# Mutations in a minibinder against a bacterial four-helix bundle protein

The target is a bacterial four-helix bundle protein.

Target sequence: MNIWKEIMFAIDEVYKITSIFPKEEKYGIAMQMRRSAVSVASNVAEGCARYGKQEKIRFFTISKSSLSELDAQIEISFRLGFIKDNEYNQMIDKLERISCMLQGLINSQKKAKLLSCANT

Starting binder sequence: DEVEFARALHRLLQRLIGNGELEDAEELYKAFETMVKEVAKHGDPEIVRELREQVEDAKAQLRALAQ

The predicted pose of the binder on its target:
């Protein structure tokens, strides 16, 4: 599974959904959601580029925290009536999928570290 | 694939620049530049050259937007 494709699709959706938010939210929750979504991608990229496994885990964990922030912002926007049921459910499902993939990346770094020590 | 991810970041970055989303584009630019440096360590020289050109082009575009 290509986590990068999933993240980019989610960011695209966030920008589309927030483009129809009330004008008052352009610099409010709409901007916050867009920044959280971009942060998910940027922290995955940082984690991929880092040499050390601990640094990779740190950045993937920050990415997962940004995803949790985005999830909360989607919930708030849904409760305020800015996002309809269909769009809300699709976004929550996408974020849950990405969260699982991020946790898989984190776990794979922990396993690889342990296996390396055992083989040495 | 690191090349595939770098290319996806570039496409999103171009969209953000085109929309005038300067702060988000600047954050994504840093990630794109970082990913291209990782690709350059062991990537195909022609692909690396292409990606480095894209990094420089995006940097110039962001400077123009900031004015």
């Amino acid at each position: 599974m290509n986590i990068w494709k999933e993240i980019m699709f989610a960011i695209d959706e966030v920008y589309k959904i927030t483009s129809i938010f009330p004008k008052e939210e352009k610099y409010g929750i709409a901007m916050q959601m867009r920044r959280s979504a971009v942060s998910v991608a940027s922290n995955v990229a940082e984690g991929c580029a880092r040499y050390g496994k601990q640094e990779k885990i740190r950045f993937f964990t920050i990415s997962k925290s940004s995803l949790s922030e985005l999830d909360a912002q989607i919930e708030i926007s849904f409760r305020l009536g800015f996002i309809k049921d269909n769009e809300y459910n699709q976004m929550i499902d996408k974020l849950e999928r990405i969260s699982c993939m991020l946790q898989g990346l984190i776990n794979s770094q922990k396993k690889a570290k342990l296996l390396s020590c055992a083989n040495t | 694939d690191e090349v595939e991810f770098a290319r996806a970041l570039h496409r999103l970055l171009q969209r953000l620049i085109g929309n005038g989303e300067l702060e988000d584009a600047e954050e994504l630019y840093k990630a794109f530049e970082t990913m291209v440096k990782e690709v350059a360590k062991h990537g195909d020289p022609e692909i690396v050259r292409e990606l480095r050109e894209q990094v420089e082009d995006a940097k110039a575009q962001l400077r123009a937007l900031a004015q």

All structures here are computed, and so is every verdict on whether a mutation strengthens, weakens or maintains binding; nothing was measured.

## 1. Met35Leu

Met35Leu, in the binder's second helix, leaves predicted affinity about the same. One hydrophobic side chain replaces another, but neither version has a reliable modelled position on the target, so there are no contacts to compare. The starting design remains the incumbent.

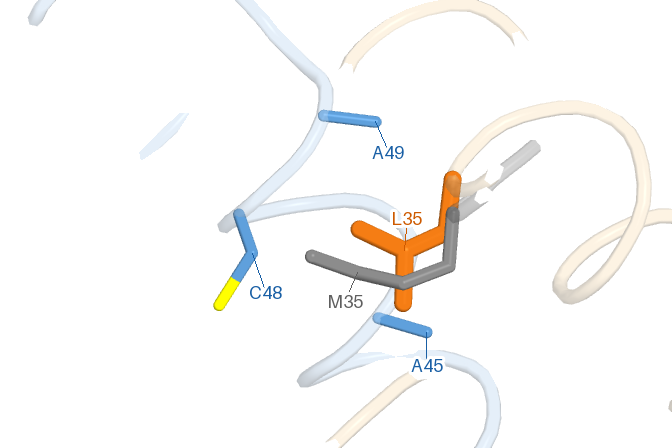
Met35Leu beside target Ala45, Cys48 and Ala49, with the old side chain in gray, the new one in orange and target residues in blue. Here and below, any dashes link polar atoms that lie close in one sampled model; the discussion ignores those that don't recur across predictions.

## 2. Glu23Gln

Glu23Gln, also in the second helix, is expected to make little difference. It removes a negative charge while keeping the side chain's size. The binding mode stays uncertain, and the mutation is not kept.

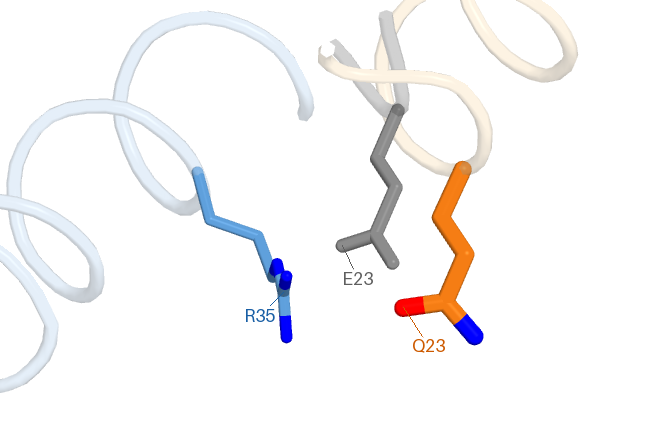
Glu23Gln with target Arg35.

## 3. Phe5Ile, Arg15Asp and Ala31Leu

With Phe5Ile, Arg15Asp and Ala31Leu together, predicted affinity is lower. The first helix loses an aromatic ring and has a charge reversed, while the second gains bulk. Neither design docks convincingly, so contacts cannot explain the decline. The incumbent stays.

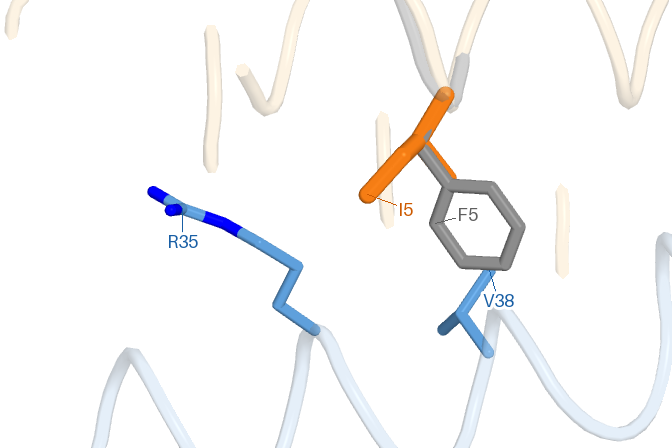
Phe5Ile with target Arg35 and Val38, the old binder laid onto the new pose.

## 4. Thr34Asp

Thr34Asp is expected to help, and this candidate becomes the incumbent. The binder now has a credible position on the target, with Asp34 of its second helix lying against target Glu46. Both side chains are negative, which is normally unfavorable, so this contact does not explain the gain.

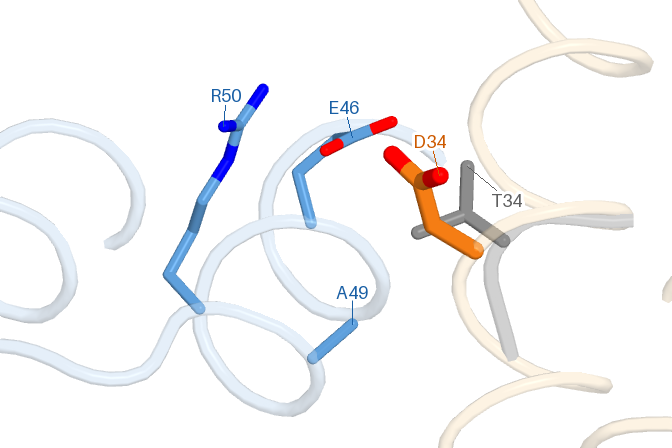
Thr34Asp with target Glu46, Ala49 and Arg50.

## 5. Asp1Met, Ala31Asn and Met35Tyr

The combination of Asp1Met, Ala31Asn and Met35Tyr is expected to hurt. In the incumbent, the terminal Asp1 only grazes target Trp4. Ala31 fits against target Ser42 and Glu46, with a backbone hydrogen bond to the latter, and Met35 rests on target Ala45.

The candidate has no dependable binding mode. Larger side chains at 31 and 35 may crowd the target helix, although no single mutation can be blamed. All three are dropped.

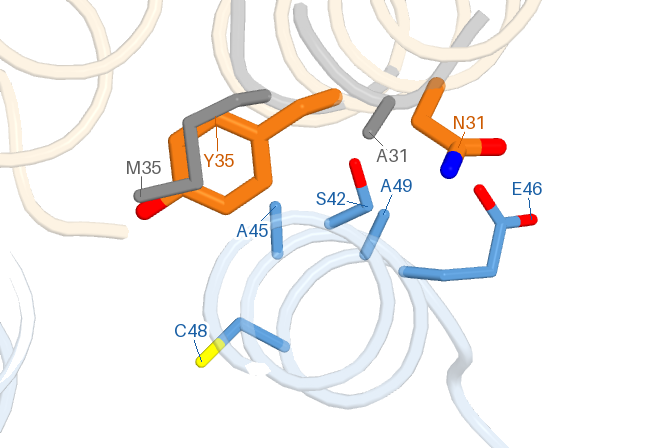
Ala31Asn and Met35Tyr with target Ser42, Ala45, Glu46, Cys48 and Ala49.

## 6. Asn19Arg

Predicted affinity falls with Asn19Arg. Asn19, in the binder's first helix, makes only marginal contact with target Tyr15, and the candidate with the longer, positive arginine cannot be placed reliably. So light a contact does not account for the loss. The incumbent is unchanged.

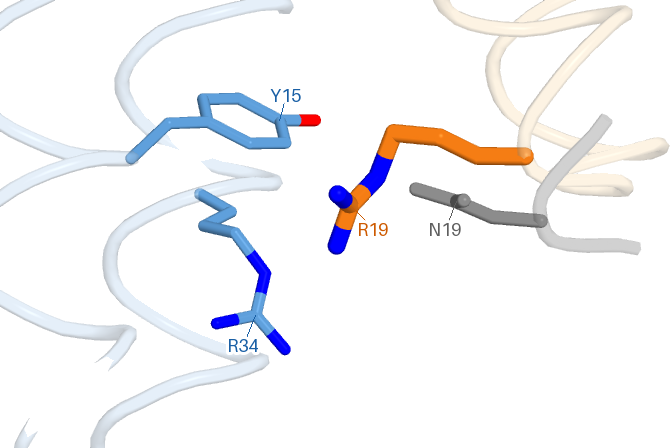
Asn19Arg with target Tyr15 and Arg34.

## 7. Arg15Ser

Arg15Ser lowers predicted affinity and is set aside. From the first helix, Arg15 forms a salt bridge with target Asp12 and lies against target Tyr15. With serine, the docking becomes uncertain. A short, neutral side chain offers neither the charge nor the reach, which probably explains the decline.

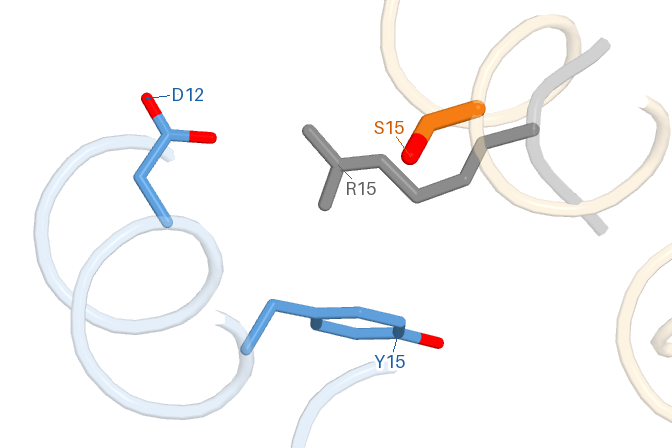
Arg15Ser with target Asp12 and Tyr15.

## 8. Leu12Ile

Leu12Ile is expected to weaken binding. Leu12, in the first helix, nestles against the hydrophobic Met8 and Ile11 of the target, whereas the candidate has no well-defined position. Isoleucine is the same size but branches closer to the backbone, suggesting that shape matters as well as hydrophobicity. Leucine is retained.

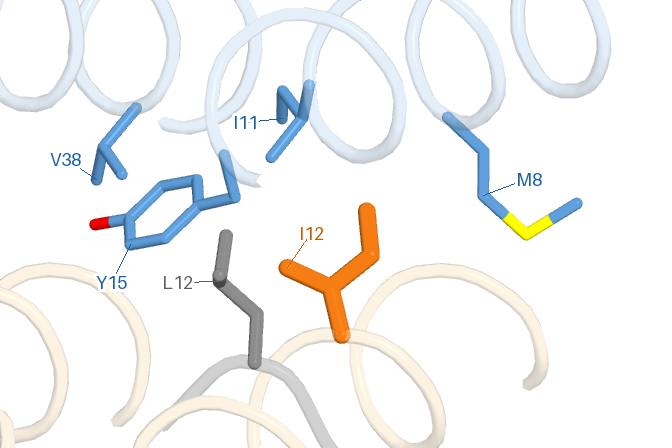
Leu12Ile with target Met8, Ile11, Tyr15 and Val38.

## 9. Leu12Val

Leu12Val also gives lower predicted affinity, and the incumbent stands. The modelled complex again becomes unreliable. Valine shares isoleucine's early branch and is smaller, so it may fit target Met8 and Ile11 poorly. Both residues also favor helices less than leucine does, which could contribute.

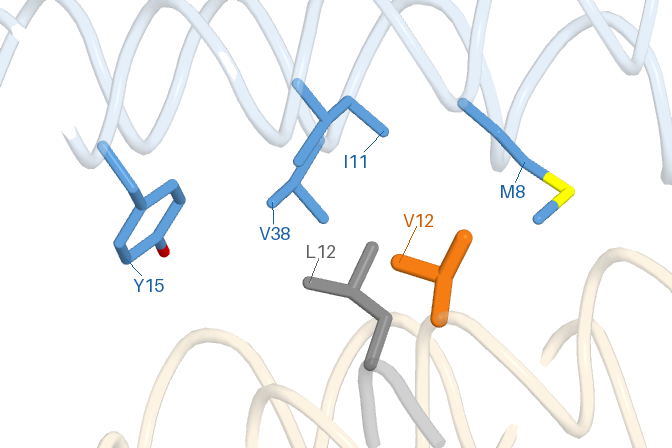
Leu12Val with target Met8, Ile11, Tyr15 and Val38.

## 10. Arg15Ser, Glu27Lys and Glu38Lys

Together, Arg15Ser, Glu27Lys and Glu38Lys are expected to hurt. The candidate gives up the arginine that pairs with target Asp12. It also reverses two charges in the second helix, where Glu27 meets target Ser42 and Glu38 meets target Ala49. No trustworthy docking results. Arg15Ser is unfavorable alone, so the lysines' effect is unknown. None is carried forward.

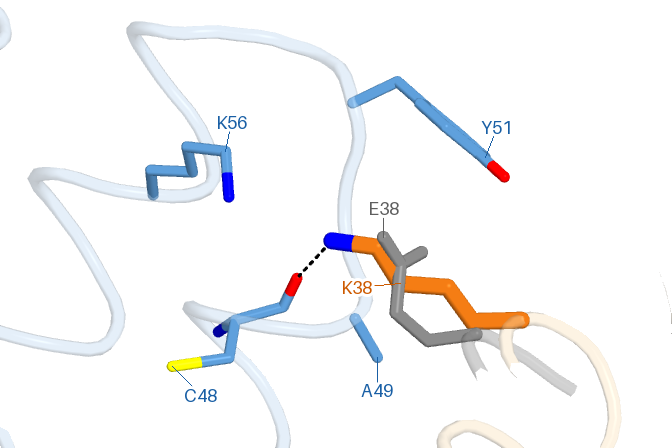
Glu38Lys with target Cys48, Ala49, Tyr51 and Lys56.

## 11. Asp1Trp, Phe5Met and Asp24Trp

Predicted affinity is lower with Asp1Trp, Phe5Met and Asp24Trp. In the incumbent, Asp1 brushes target Trp4, Phe5 sits against target Trp4, Val44 and Ala45, and Asp24 forms a salt bridge with target Arg35. The candidate's placement is uncertain. Losing the ring at 5 or adding bulky tryptophans could be responsible, but the effects cannot be separated. The incumbent holds.

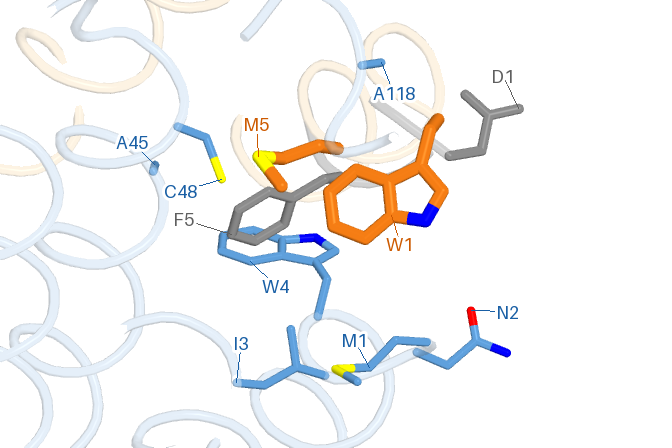
Phe5Met and Asp1Trp with target residues including Trp4, Ala45 and Cys48.

## 12. Met35Ala

Met35Ala is expected to hurt badly and is discarded. Met35 reaches from the second helix to target Ala45, and with alanine the binder no longer docks convincingly. Because the target residue is itself small, the binder probably needs a sizeable hydrophobic side chain to fill the space between the helices.

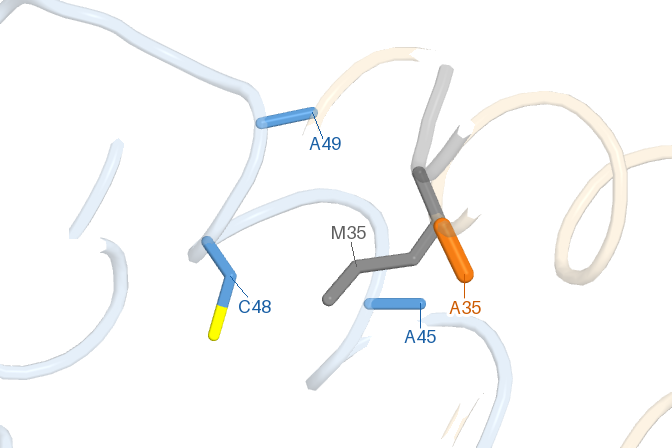
Met35Ala with target Ala45, Cys48 and Ala49.

## 13. Asn19Arg, Glu38His and Lys41His

With Asn19Arg, Glu38His and Lys41His, predicted affinity is much higher, and all three enter the new incumbent. In the second helix, His38 keeps the glutamate's contact with target Ala49 and adds packing and a hydrogen bond with Tyr51, in a target loop. His41 also hydrogen-bonds to that tyrosine, whereas Lys41 had no stable partner. Arg19 lies more fully against target Tyr15 than asparagine did, though near the like-charged target Arg34.

Histidine suits a tyrosine partner because it offers both a flat ring and hydrogen bonding. Since Asn19Arg alone was unfavorable, the histidines are a plausible source of the gain, but neither is tested separately, and arginine may behave differently alongside them.

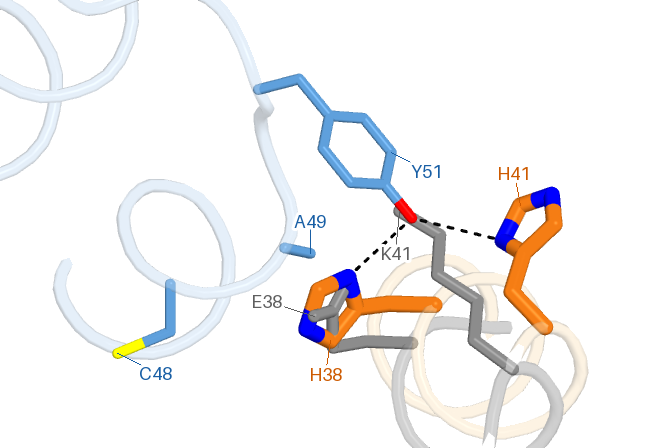
Glu38His and Lys41His with target Cys48, Ala49 and Tyr51.

## 14. Asp24Asn

Asp24Asn is expected to help greatly and is carried forward. Asp24, early in the second helix, touches target Arg35 and forms a salt bridge with it; the neutral Asn24 rests against target Val38 instead. Elsewhere, Glu21 in the binder's loop gains contact with target Tyr15, while His41 loses its hydrogen bond to target Tyr51.

An uncharged side chain may sit more comfortably beside valine and let the loop settle against the target. Exposed salt bridges often contribute little, and this one appears dispensable.

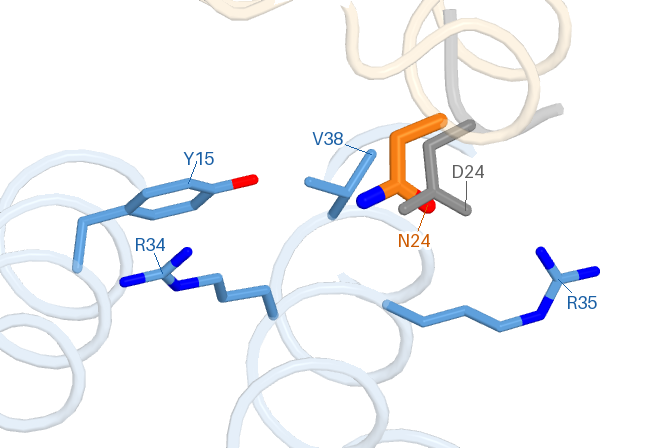
Asp24Asn with target Tyr15, Arg34, Arg35 and Val38.

## 15. Leu16Lys, Glu27Ala and Met35Gln

Leu16Lys, Glu27Ala and Met35Gln together sharply reduce predicted affinity. In the incumbent, Leu16 of the first helix contacts target Tyr15 and Val38. Glu27 lies along target Ser39 and Ser42, hydrogen-bonding to Ser39, and Met35 now covers target Ala45, Cys48 and Ala49.

The candidate cannot be positioned with confidence. Placing charged or polar groups at two hydrophobic contacts is a likely cause, though the individual shares are unknown. The set is rejected.

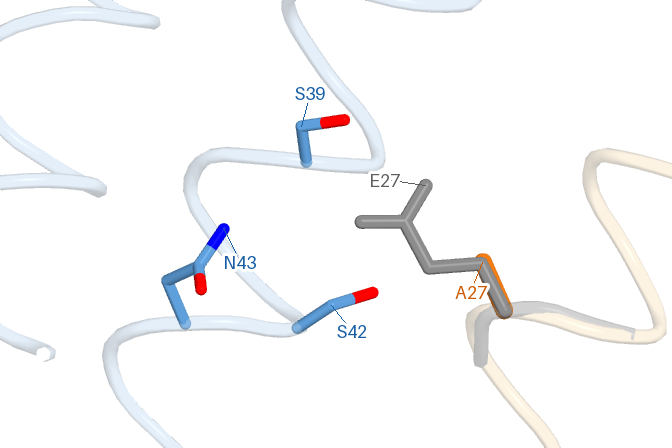
Glu27Ala with target Ser39, Ser42 and Asn43, the variant laid onto the earlier design's pose.

## 16. Phe5His

Phe5His is expected to hurt, so phenylalanine stays. His5 keeps the contact with target Trp4 but loses those with target Val44 and Ala45. Along the first helix, Glu4 leaves target Trp4, Ala8 leaves target Met8, and Leu9 shifts from target Met8 to Trp4.

Hydrogen bonds appear from His38 to the backbone of target Ala49 and from His41 to target Tyr51, but they do not compensate. The smaller, more polar ring probably fills this hydrophobic patch less well.

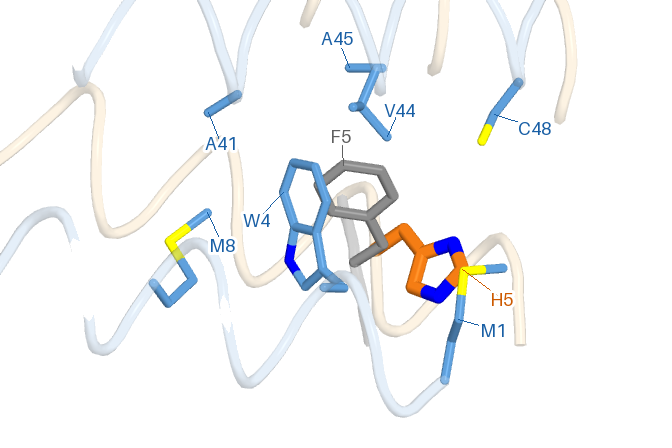
Phe5His with target residues including Trp4, Met8, Val44 and Ala45.

## 17. Glu27Ala

Glu27Ala alone leaves predicted affinity essentially level, and the incumbent is retained. Ala27 loses the hydrogen bond and packing with target Ser39 and only skims target Ser42. These polar contacts seem to add little, perhaps because water can replace them. The large loss in candidate 15 therefore more likely comes from Leu16Lys, Met35Gln or both.

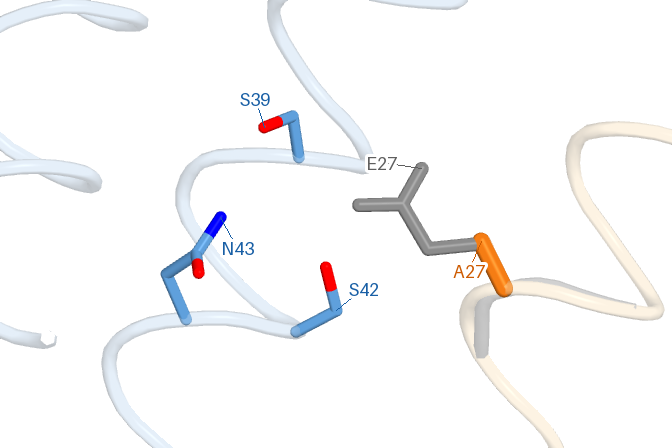
Glu27Ala with target Ser39, Ser42 and Asn43.

## The resulting design

The best design is candidate 14, which carries Asn19Arg, Asp24Asn, Thr34Asp, Glu38His and Lys41His. Its predicted affinity is far higher than that of the starting design, and its interface is modelled with confidence.

Final binder sequence: DEVEFARALHRLLQRLIGRGELENAEELYKAFEDMVKHVAHHGDPEIVRELREQVEDAKAQLRALAQ

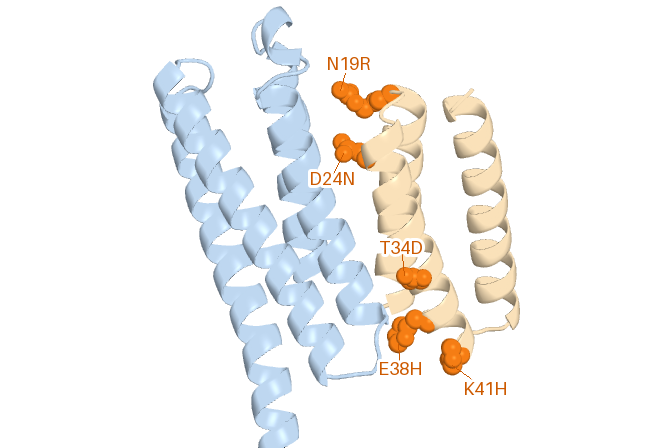
The final complex, with the target in pale blue, the binder in pale orange and side chains that differ from the start as orange spheres.

## What the target wants from a binder

The predictions favor a hydrophobic core supplied by both binder helices. Position 5 suits a large nonpolar ring against target Trp4, Val44 and Ala45. Position 12 prefers leucine against target Met8 and Ile11, and position 35 suits methionine across target Ala45, Cys48 and Ala49. Leucine at 35 was neutral, but only in a design with no settled binding mode. Ala8, Leu9, Leu16, Leu28 and Ala31 complete this surface, though none was varied alone.

Around that core, the predictions favor arginine at 15 to pair with target Asp12, and neutral asparagine at 24 beside target Val38. Aspartate is favored over threonine at 34, where in the final complex it forms a salt bridge with target Arg50 despite the nearby target Glu46. Binder Arg19 and Glu21 meet target Tyr15, and His38 engages target Tyr51, although Arg19, His38 and His41 are supported only as a group. Position 27 tolerates alanine.

The changes to avoid, according to the predictions, are shrinking Met35, putting isoleucine or valine at 12, losing the arginine at 15, and introducing polar side chains into the hydrophobic contacts.